# Nanobody design against a bacterial plasmid stabilization protein

## The chemical problem

The target is a plasmid stabilization protein from bacteria, possibly one domain of it. Every structure and every binding outcome below is computed from models, not measured at the bench.

Target sequence: MPGTYRVLTTPAFEREFRKLVRKNPEIKNYLEQTVEIIETDPQNVTRSHDIKQLKDVKPGDGQFRLRKGDWRFRYDVSGRDVVLHSFRHRREAYR

The binder is a nanobody, a single antibody domain that reaches its target mainly through three loops, CDR1, CDR2 and CDR3. Residues are numbered sequentially along each chain, not by an antibody scheme.

Starting nanobody: QVQLQESGGGLVQAGGSLRLSCKASGITSIISVTTWYRQAPGKERELVALIVGPSFTFTVDSVKGRFTISRDNVQNTVYLEMNNLKPEDTAVYYCNAFISSLGRHYWGQGTQVTVSS

The site is mixed. One part is oily: the target's Phe13, Phe17 and Val21 lie on helices, with Leu8 on a neighboring strand. Another part is acidic, with Glu32, Glu36 and Glu39 on helices. Basic residues, Arg18 and Lys28 among them, sit between and around these. A binder has to cover the oily surface without leaving the charged groups poorly matched.

In the starting model, CDR2 handles most of the oily part. The binder's Phe56 packs against the target's Thr9, Phe13, Glu14 and Phe17, while Phe58 covers Phe17, Arg18 and Val21. Leu50 rests on Phe17 and Lys28, and Pro54 on Leu8. CDR1 and CDR3 face the acids: Ser32 hydrogen-bonds to Glu39, His105 hydrogen-bonds to Glu32, and Phe98 and Ser100 sit against Glu36. This nanobody is the first template.

## Design 1: Val33Ile

Val33Ile is predicted to be neutral, so the template keeps Val33. In CDR1, Val33 packs on the target's Glu32. The larger isoleucine holds that contact and also reaches Val35, a sensible oily partner. The binding pose shifts, however, and two CDR3 contacts disappear: Ser100 against Glu36 and the His105 hydrogen bond to Glu32. The gain in oily contact may simply be offset by those losses.

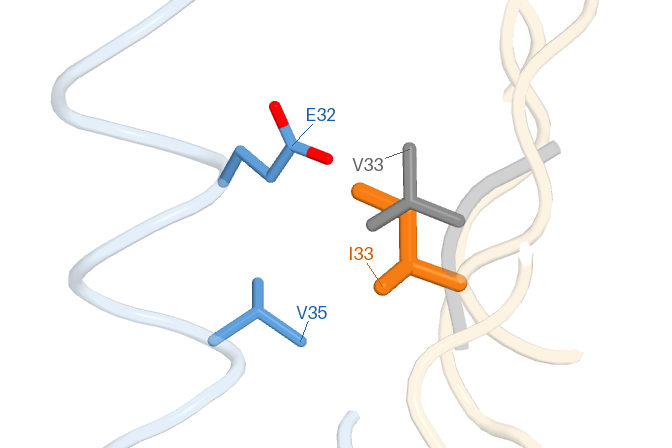
Close-up of Val33Ile, with the old side chain in gray, the new one in orange, and the target's Glu32 and Val35 in blue. Dashes in these pictures mark polar contacts in a single prediction; the text follows the consensus of the predictions, so the two can differ.

## Design 2: Ser32Pro and Gly53Phe

With Ser32Pro in CDR1 and Gly53Phe in CDR2, predicted binding is reduced, and neither mutation is kept. In the template, Ser32 hydrogen-bonds to the target's Glu39, while Gly53 only grazes Val7. The model gives no reliable placement for the double mutant, so its new contacts cannot be read. Proline's side chain has no hydroxyl to replace serine's, which probably costs the Glu39 interaction. How much the bulky Phe53 contributes remains unknown.

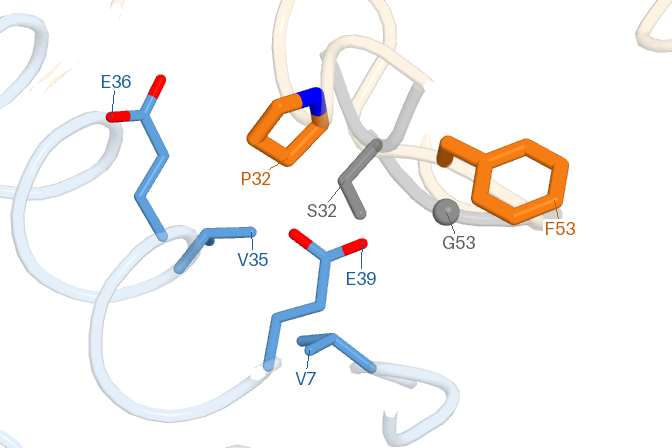
Close-up of Ser32Pro and Gly53Phe with the target's Val7, Val35, Glu36 and Glu39.

## Design 3: Phe98Leu and Ser100Ala

Phe98Leu and Ser100Ala, both in CDR3, are together predicted to be beneficial, and both enter the template. Phe98 packs on the target's Glu36; the smaller Leu98 packs on Glu32 instead. Ala100 keeps the contact that Ser100 made with Glu36. In CDR1, the unchanged Thr35 gains a hydrogen bond to Lys28. The pair may let CDR3 settle differently against the acidic helix, but the two mutations are not separated here, so neither can claim the improvement.

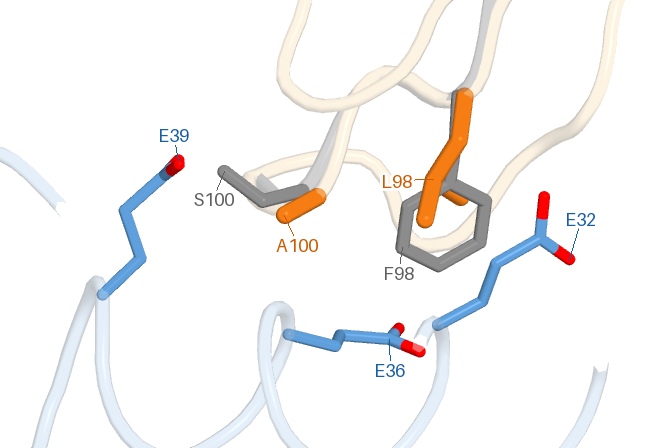
Close-up of Phe98Leu and Ser100Ala with the target's Glu32, Glu36 and Glu39.

## Design 4: Val52Asn, Phe56Leu and Thr57Ile

The CDR2 triple Val52Asn, Phe56Leu and Thr57Ile is predicted to be strongly deleterious, and the template stays unchanged. Val52 lies close to the target's Val7, Leu31 and Val35 without firm packing. Phe56 packs on Thr9, Glu14 and Phe17, and the backbone of Thr57 hydrogen-bonds to Arg18. No dependable pose emerges for the variant. A polar asparagine among oily neighbors and the loss of an aromatic ring are both plausible costs, but their shares cannot be told apart.

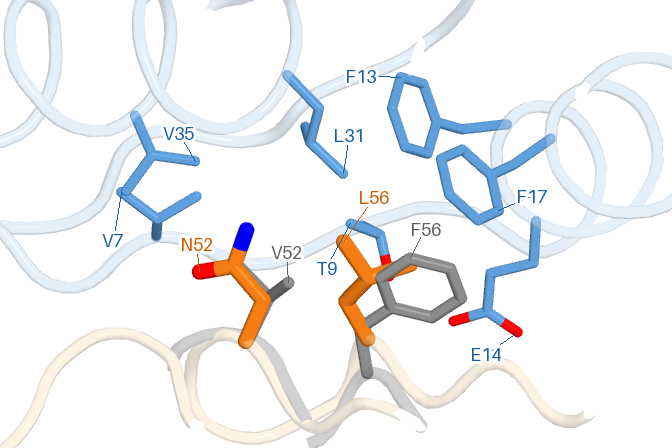
Close-up of Val52Asn and Phe56Leu, the variant laid onto the earlier design's pose, with the target's Val7, Thr9, Phe13, Glu14, Phe17, Leu31 and Val35.

## Design 5: Pro54Ser, Phe58Val and Gly103Leu

Predicted binding is greatly reduced by Pro54Ser and Phe58Val in CDR2 combined with Gly103Leu in CDR3. None is retained. Pro54 packs on the target's Arg6 and Leu8, and Phe58 on Phe17, Arg18 and Val21; Gly103 merely approaches Glu36. The replacement contacts are unresolved, because the modelled pose is not trustworthy. Serine and valine both offer less oily surface than the residues they replace, which may weaken CDR2's cover, although Leu103 could also be at fault.

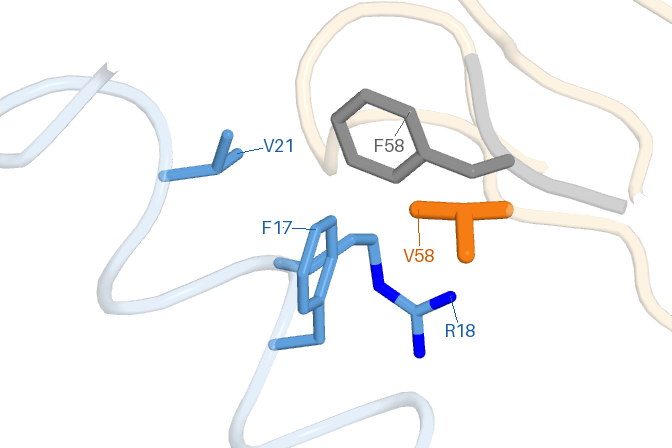
Close-up of Phe58Val with the target's Phe17, Arg18 and Val21.

## Design 6: Leu50Asn and Phe58Val

Leu50Asn and Phe58Val, again in CDR2, are predicted to bind far worse as a pair, leaving the template as it was. Leu50 packs on the target's Phe17 and Lys28, and Phe58 shares Phe17 while also covering Arg18 and Val21. Both mutations therefore touch the same oily patch. The variant has no settled pose to compare. Polar Asn50 is a poor match for Phe17, and Val58 is smaller than phenylalanine, so reduced oily contact is a reasonable inference for the pair.

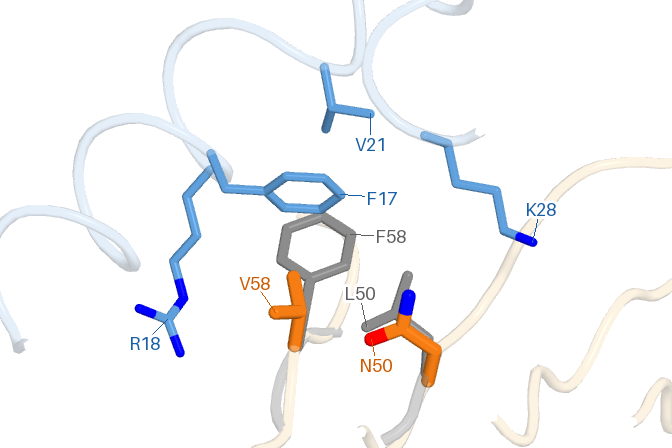
Close-up of Leu50Asn and Phe58Val, the variant laid onto the earlier design's pose, with the target's Phe17, Arg18, Val21 and Lys28.

## Design 7: Val52Thr, Phe56Leu and Leu98Asp

Val52Thr and Phe56Leu in CDR2, joined by Leu98Asp in CDR3, are predicted to be strongly deleterious. The template retains all three original residues. Val52 sits near the target's Val7, Leu31 and Val35, Phe56 packs on Thr9, Glu14 and Phe17, and Leu98 packs on Glu32. The model cannot place the variant with confidence. Asp98 would bring a negative charge to an already acidic surface, a likely source of repulsion, but the CDR2 mutations may contribute as well.

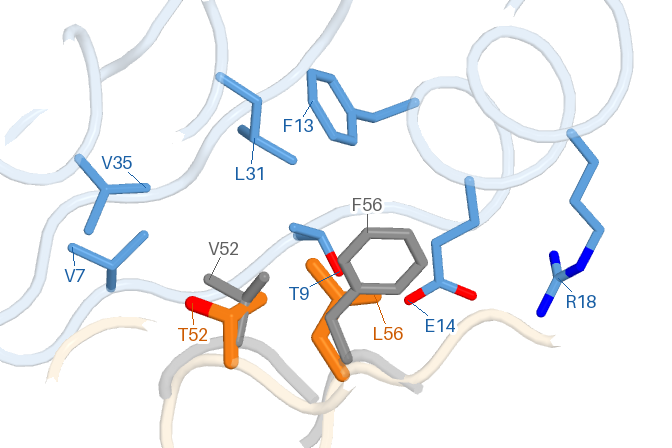
Close-up of Val52Thr and Phe56Leu, the variant laid onto the earlier design's pose, with the target's Val7, Thr9, Phe13, Glu14, Arg18, Leu31 and Val35.

## Design 8: Phe58Trp and Gly103Ser

The combination of Phe58Trp in CDR2 and Gly103Ser in CDR3 is predicted to bind worse, so neither mutation is carried forward. On paper the contacts look healthy. Trp58 still packs on the target's Phe17, Arg18 and Val21, and Ser103 gains a hydrogen bond to Glu36. Elsewhere, the framework residue Leu47 now packs on Lys28, while Thr35 loses its hydrogen bond to that same lysine. One lost bond does not clearly outweigh these gains, so the contacts leave the result largely unexplained.

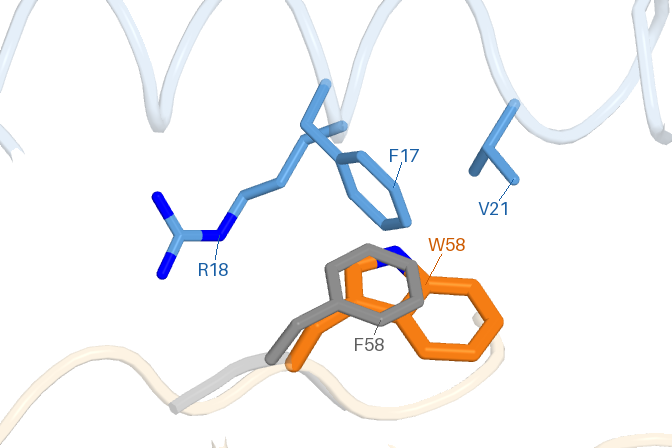
Close-up of Phe58Trp with the target's Phe17, Arg18 and Val21.

## Design 9: Ser32Glu, Phe56Trp and Leu98Asp

Ser32Glu in CDR1, Phe56Trp in CDR2 and Leu98Asp in CDR3 together are predicted to be strongly deleterious, and the template does not change. Ser32 hydrogen-bonds to the target's Glu39, Phe56 packs on Thr9, Glu14 and Phe17, and Leu98 lies against Glu32. The variant's own contacts are too uncertain to describe. Two of the new side chains are acidic and replace residues that face glutamates, so charge repulsion is a likely factor; the effect of Trp56 cannot be isolated.

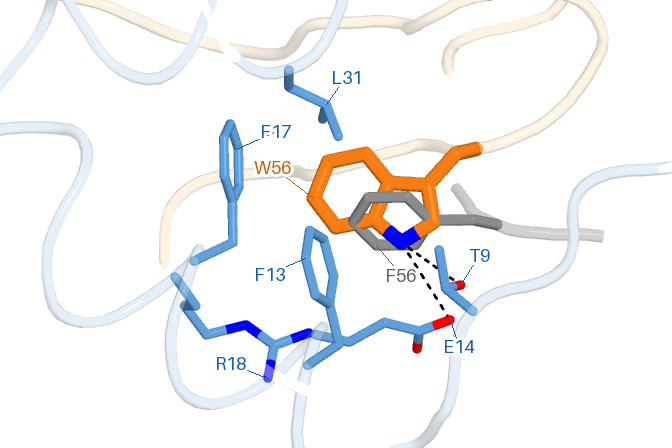
Close-up of Phe56Trp with the target's Thr9, Phe13, Glu14, Phe17, Arg18 and Leu31.

## Design 10: Ile30Arg

Ile30Arg, a lone mutation in CDR1, is predicted to be beneficial, and Arg30 joins the template. Neither the old isoleucine nor the new arginine makes a steady contact with the target in these models, so the contacts do not account for the gain. A positive charge is at least compatible with the acidic character of the nearby surface, but that is a general inference, not an interaction seen at this stage.

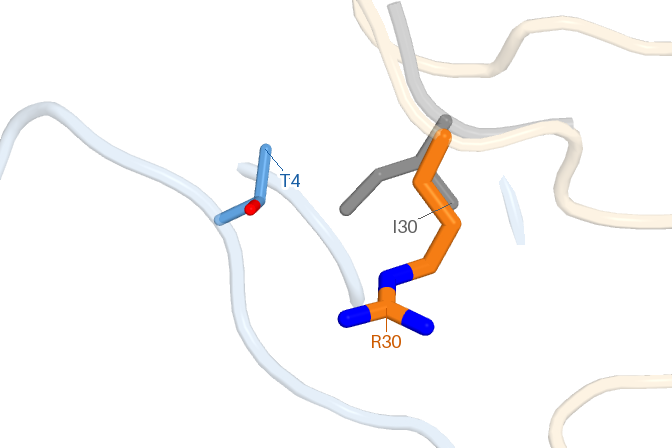
Close-up of Ile30Arg with the target's Thr4.

## Design 11: Phe58Leu, Ser101Asp and Gly103Glu

Predicted binding is sharply reduced by Phe58Leu in CDR2 with Ser101Asp and Gly103Glu in CDR3. All three are dropped. Phe58 packs on the target's Phe17, Arg18 and Val21, whereas Leu58 packs only on Glu14. Ser101 had skimmed Thr4 and Thr40, but Asp101 has no steady partner. Position 103 moves from the edge of Glu36 to the edge of Asn29. The whole pose differs, perhaps because two added acids suit this surface badly, though Leu58 is an equally open suspect.

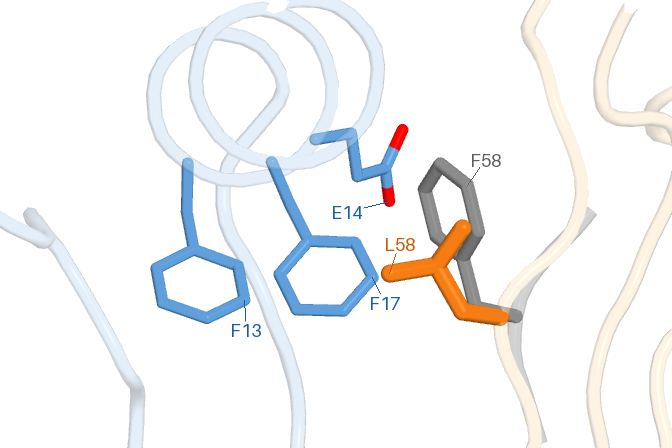
Close-up of Phe58Leu, the old binder laid onto the new pose, with the target's Phe13, Glu14 and Phe17.

## Design 12: Pro54Val and Ser101Thr

Pro54Val in CDR2 and Ser101Thr in CDR3 are jointly predicted to be beneficial, and the template takes up both. Val54 preserves the packing of Pro54 on the target's Arg6 and Leu8, and adds a backbone-to-backbone hydrogen bond with Val7. Thr101 remains only loosely near Thr4 and Thr40, as Ser101 was. Valine lacks proline's backbone-locking ring, which may be what allows the new bond. That makes Val54 the more visible change, not the proven cause.

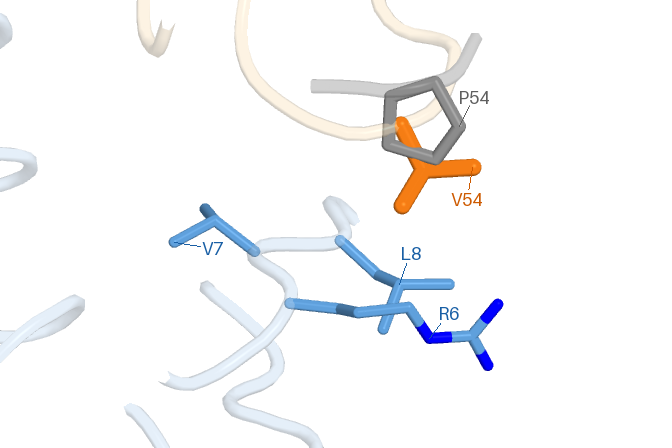
Close-up of Pro54Val with the target's Arg6, Val7 and Leu8.

## Design 13: Phe56Arg

Phe56Arg, tested alone in CDR2, is predicted to be strongly deleterious; Phe56 stays in the template. The phenylalanine packs on the target's Thr9, Glu14 and Phe17. For arginine, the model finds no convincing pose, so any new partners remain unknown. Because nothing else changes, the predicted loss belongs to this substitution. A charged side chain is a poor stand-in for an oily aromatic ring beside Phe17, even with Glu14 close by.

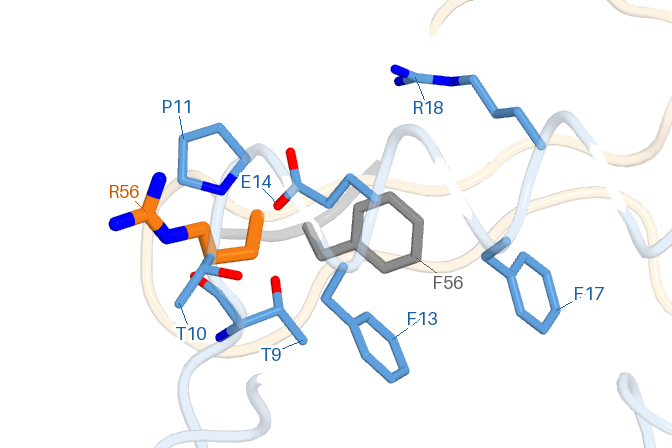
Close-up of Phe56Arg with the target's Thr9, Thr10, Pro11, Phe13, Glu14, Phe17 and Arg18.

## Design 14: Ile31Met, Thr34Val and Phe58Tyr

Ile31Met and Thr34Val in CDR1, with Phe58Tyr in CDR2, are predicted to bind better as a set, and all three enter the template. Positions 31 and 34 have no steady target contact before or after. Tyr58 keeps Phe58's packing on the target's Phe17, Arg18 and Val21, consistent with its retained aromatic ring. Unchanged residues also gain contacts: Arg30 with Glu39, Val33 with Val35, and Leu98 with Glu36. Which mutation brings these about is unresolved.

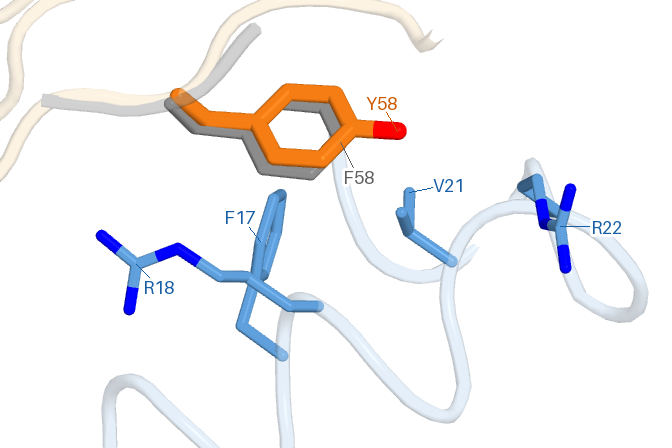
Close-up of Phe58Tyr with the target's Phe17, Arg18, Val21 and Arg22.

## Design 15: Ser32Thr and Gly103Asp

Ser32Thr in CDR1 and Gly103Asp in CDR3 are together predicted to be strongly deleterious, and the template keeps Ser32 and Gly103. Thr32 retains the hydrogen bond to the target's Glu39 and also packs on Val35 and Glu39. Asp103, by contrast, lies against Glu36, placing two negative charges close together. Arg30 loses Glu39, Val33 loses Val35, and His105 loses its packing on Glu32. Charge repulsion at position 103 is the likeliest reading, though the pair is never split.

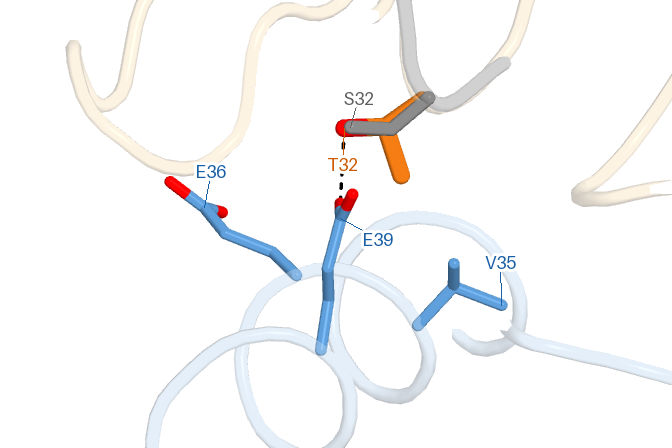
Close-up of Ser32Thr with the target's Val35, Glu36 and Glu39.

## Design 16: Leu98His

Leu98His, a single CDR3 mutation, is predicted to be strongly deleterious, so Leu98 remains. Leu98 packs on the target's Glu32 and Glu36. His98 still packs on Glu36 and gains a hydrogen bond to it, but gives up Glu32. The new polar contact evidently does not compensate in the prediction; lost packing on Glu32 may be part of the reason, though it seems a small change for so large an effect.

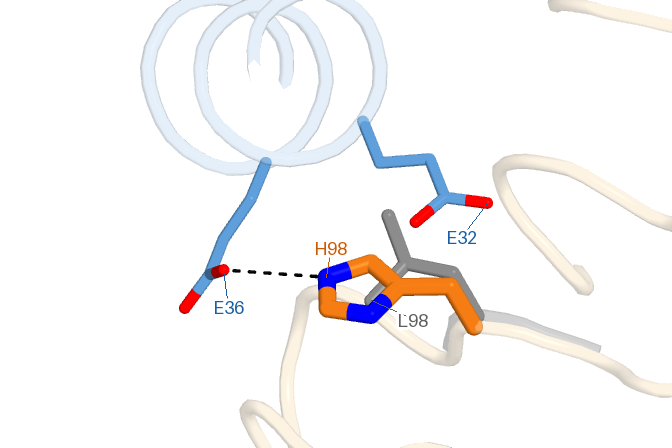
Close-up of Leu98His with the target's Glu32 and Glu36.

## The final template

The best design overall is the template formed at Design 14. It carries Ile30Arg, Ile31Met, Thr34Val, Pro54Val, Phe58Tyr, Phe98Leu, Ser100Ala and Ser101Thr, and is predicted to bind far better than the starting nanobody.

Final nanobody: QVQLQESGGGLVQAGGSLRLSCKASGITSRMSVVTWYRQAPGKERELVALIVGVSFTYTVDSVKGRFTISRDNVQNTVYLEMNNLKPEDTAVYYCNALIATLGRHYWGQGTQVTVSS

In its modelled interface, Arg30 forms a salt bridge with the target's Glu39 and hydrogen-bonds to Thr4 and the backbone of Tyr5. The unchanged framework residue Asp61 forms a salt bridge with Arg22.

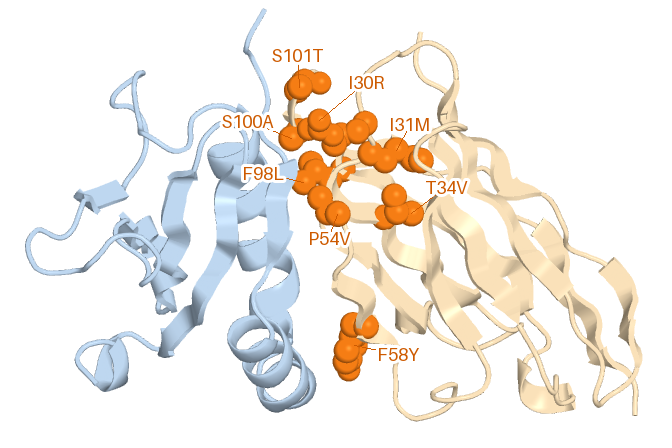
The whole final complex, with the target in pale blue, the binder in pale orange, and the side chains that differ from the start as orange spheres.

## What this target wants from a binder

The predictions favor an oily, largely aromatic CDR2. Position 56 calls for phenylalanine: arginine fails there alone, and leucine and tryptophan fail only in combinations. Position 58 favors an aromatic ring of moderate size. Tyrosine appears in an improved set, while valine, leucine and tryptophan appear only in weakened ones. Leu50 and Val52 are best left oily, though their polar replacements were never tested alone. Val54 combines packing with a backbone bond to the target's Val7.

Facing the acidic helices, the predictions favor Arg30 and Ser32 near Glu39, and leucine at position 98 over histidine. Added acids at positions 32, 98, 101 and 103 occur only in designs predicted to be much worse, always alongside other mutations. Gly103 is safest unchanged, since every combination that replaces it loses ground. At position 33, valine and isoleucine are predicted to be nearly equivalent.

The broader lesson is to match oily with oily, keep negative charge away from the glutamates, and distrust a single new hydrogen bond as a sign of better binding.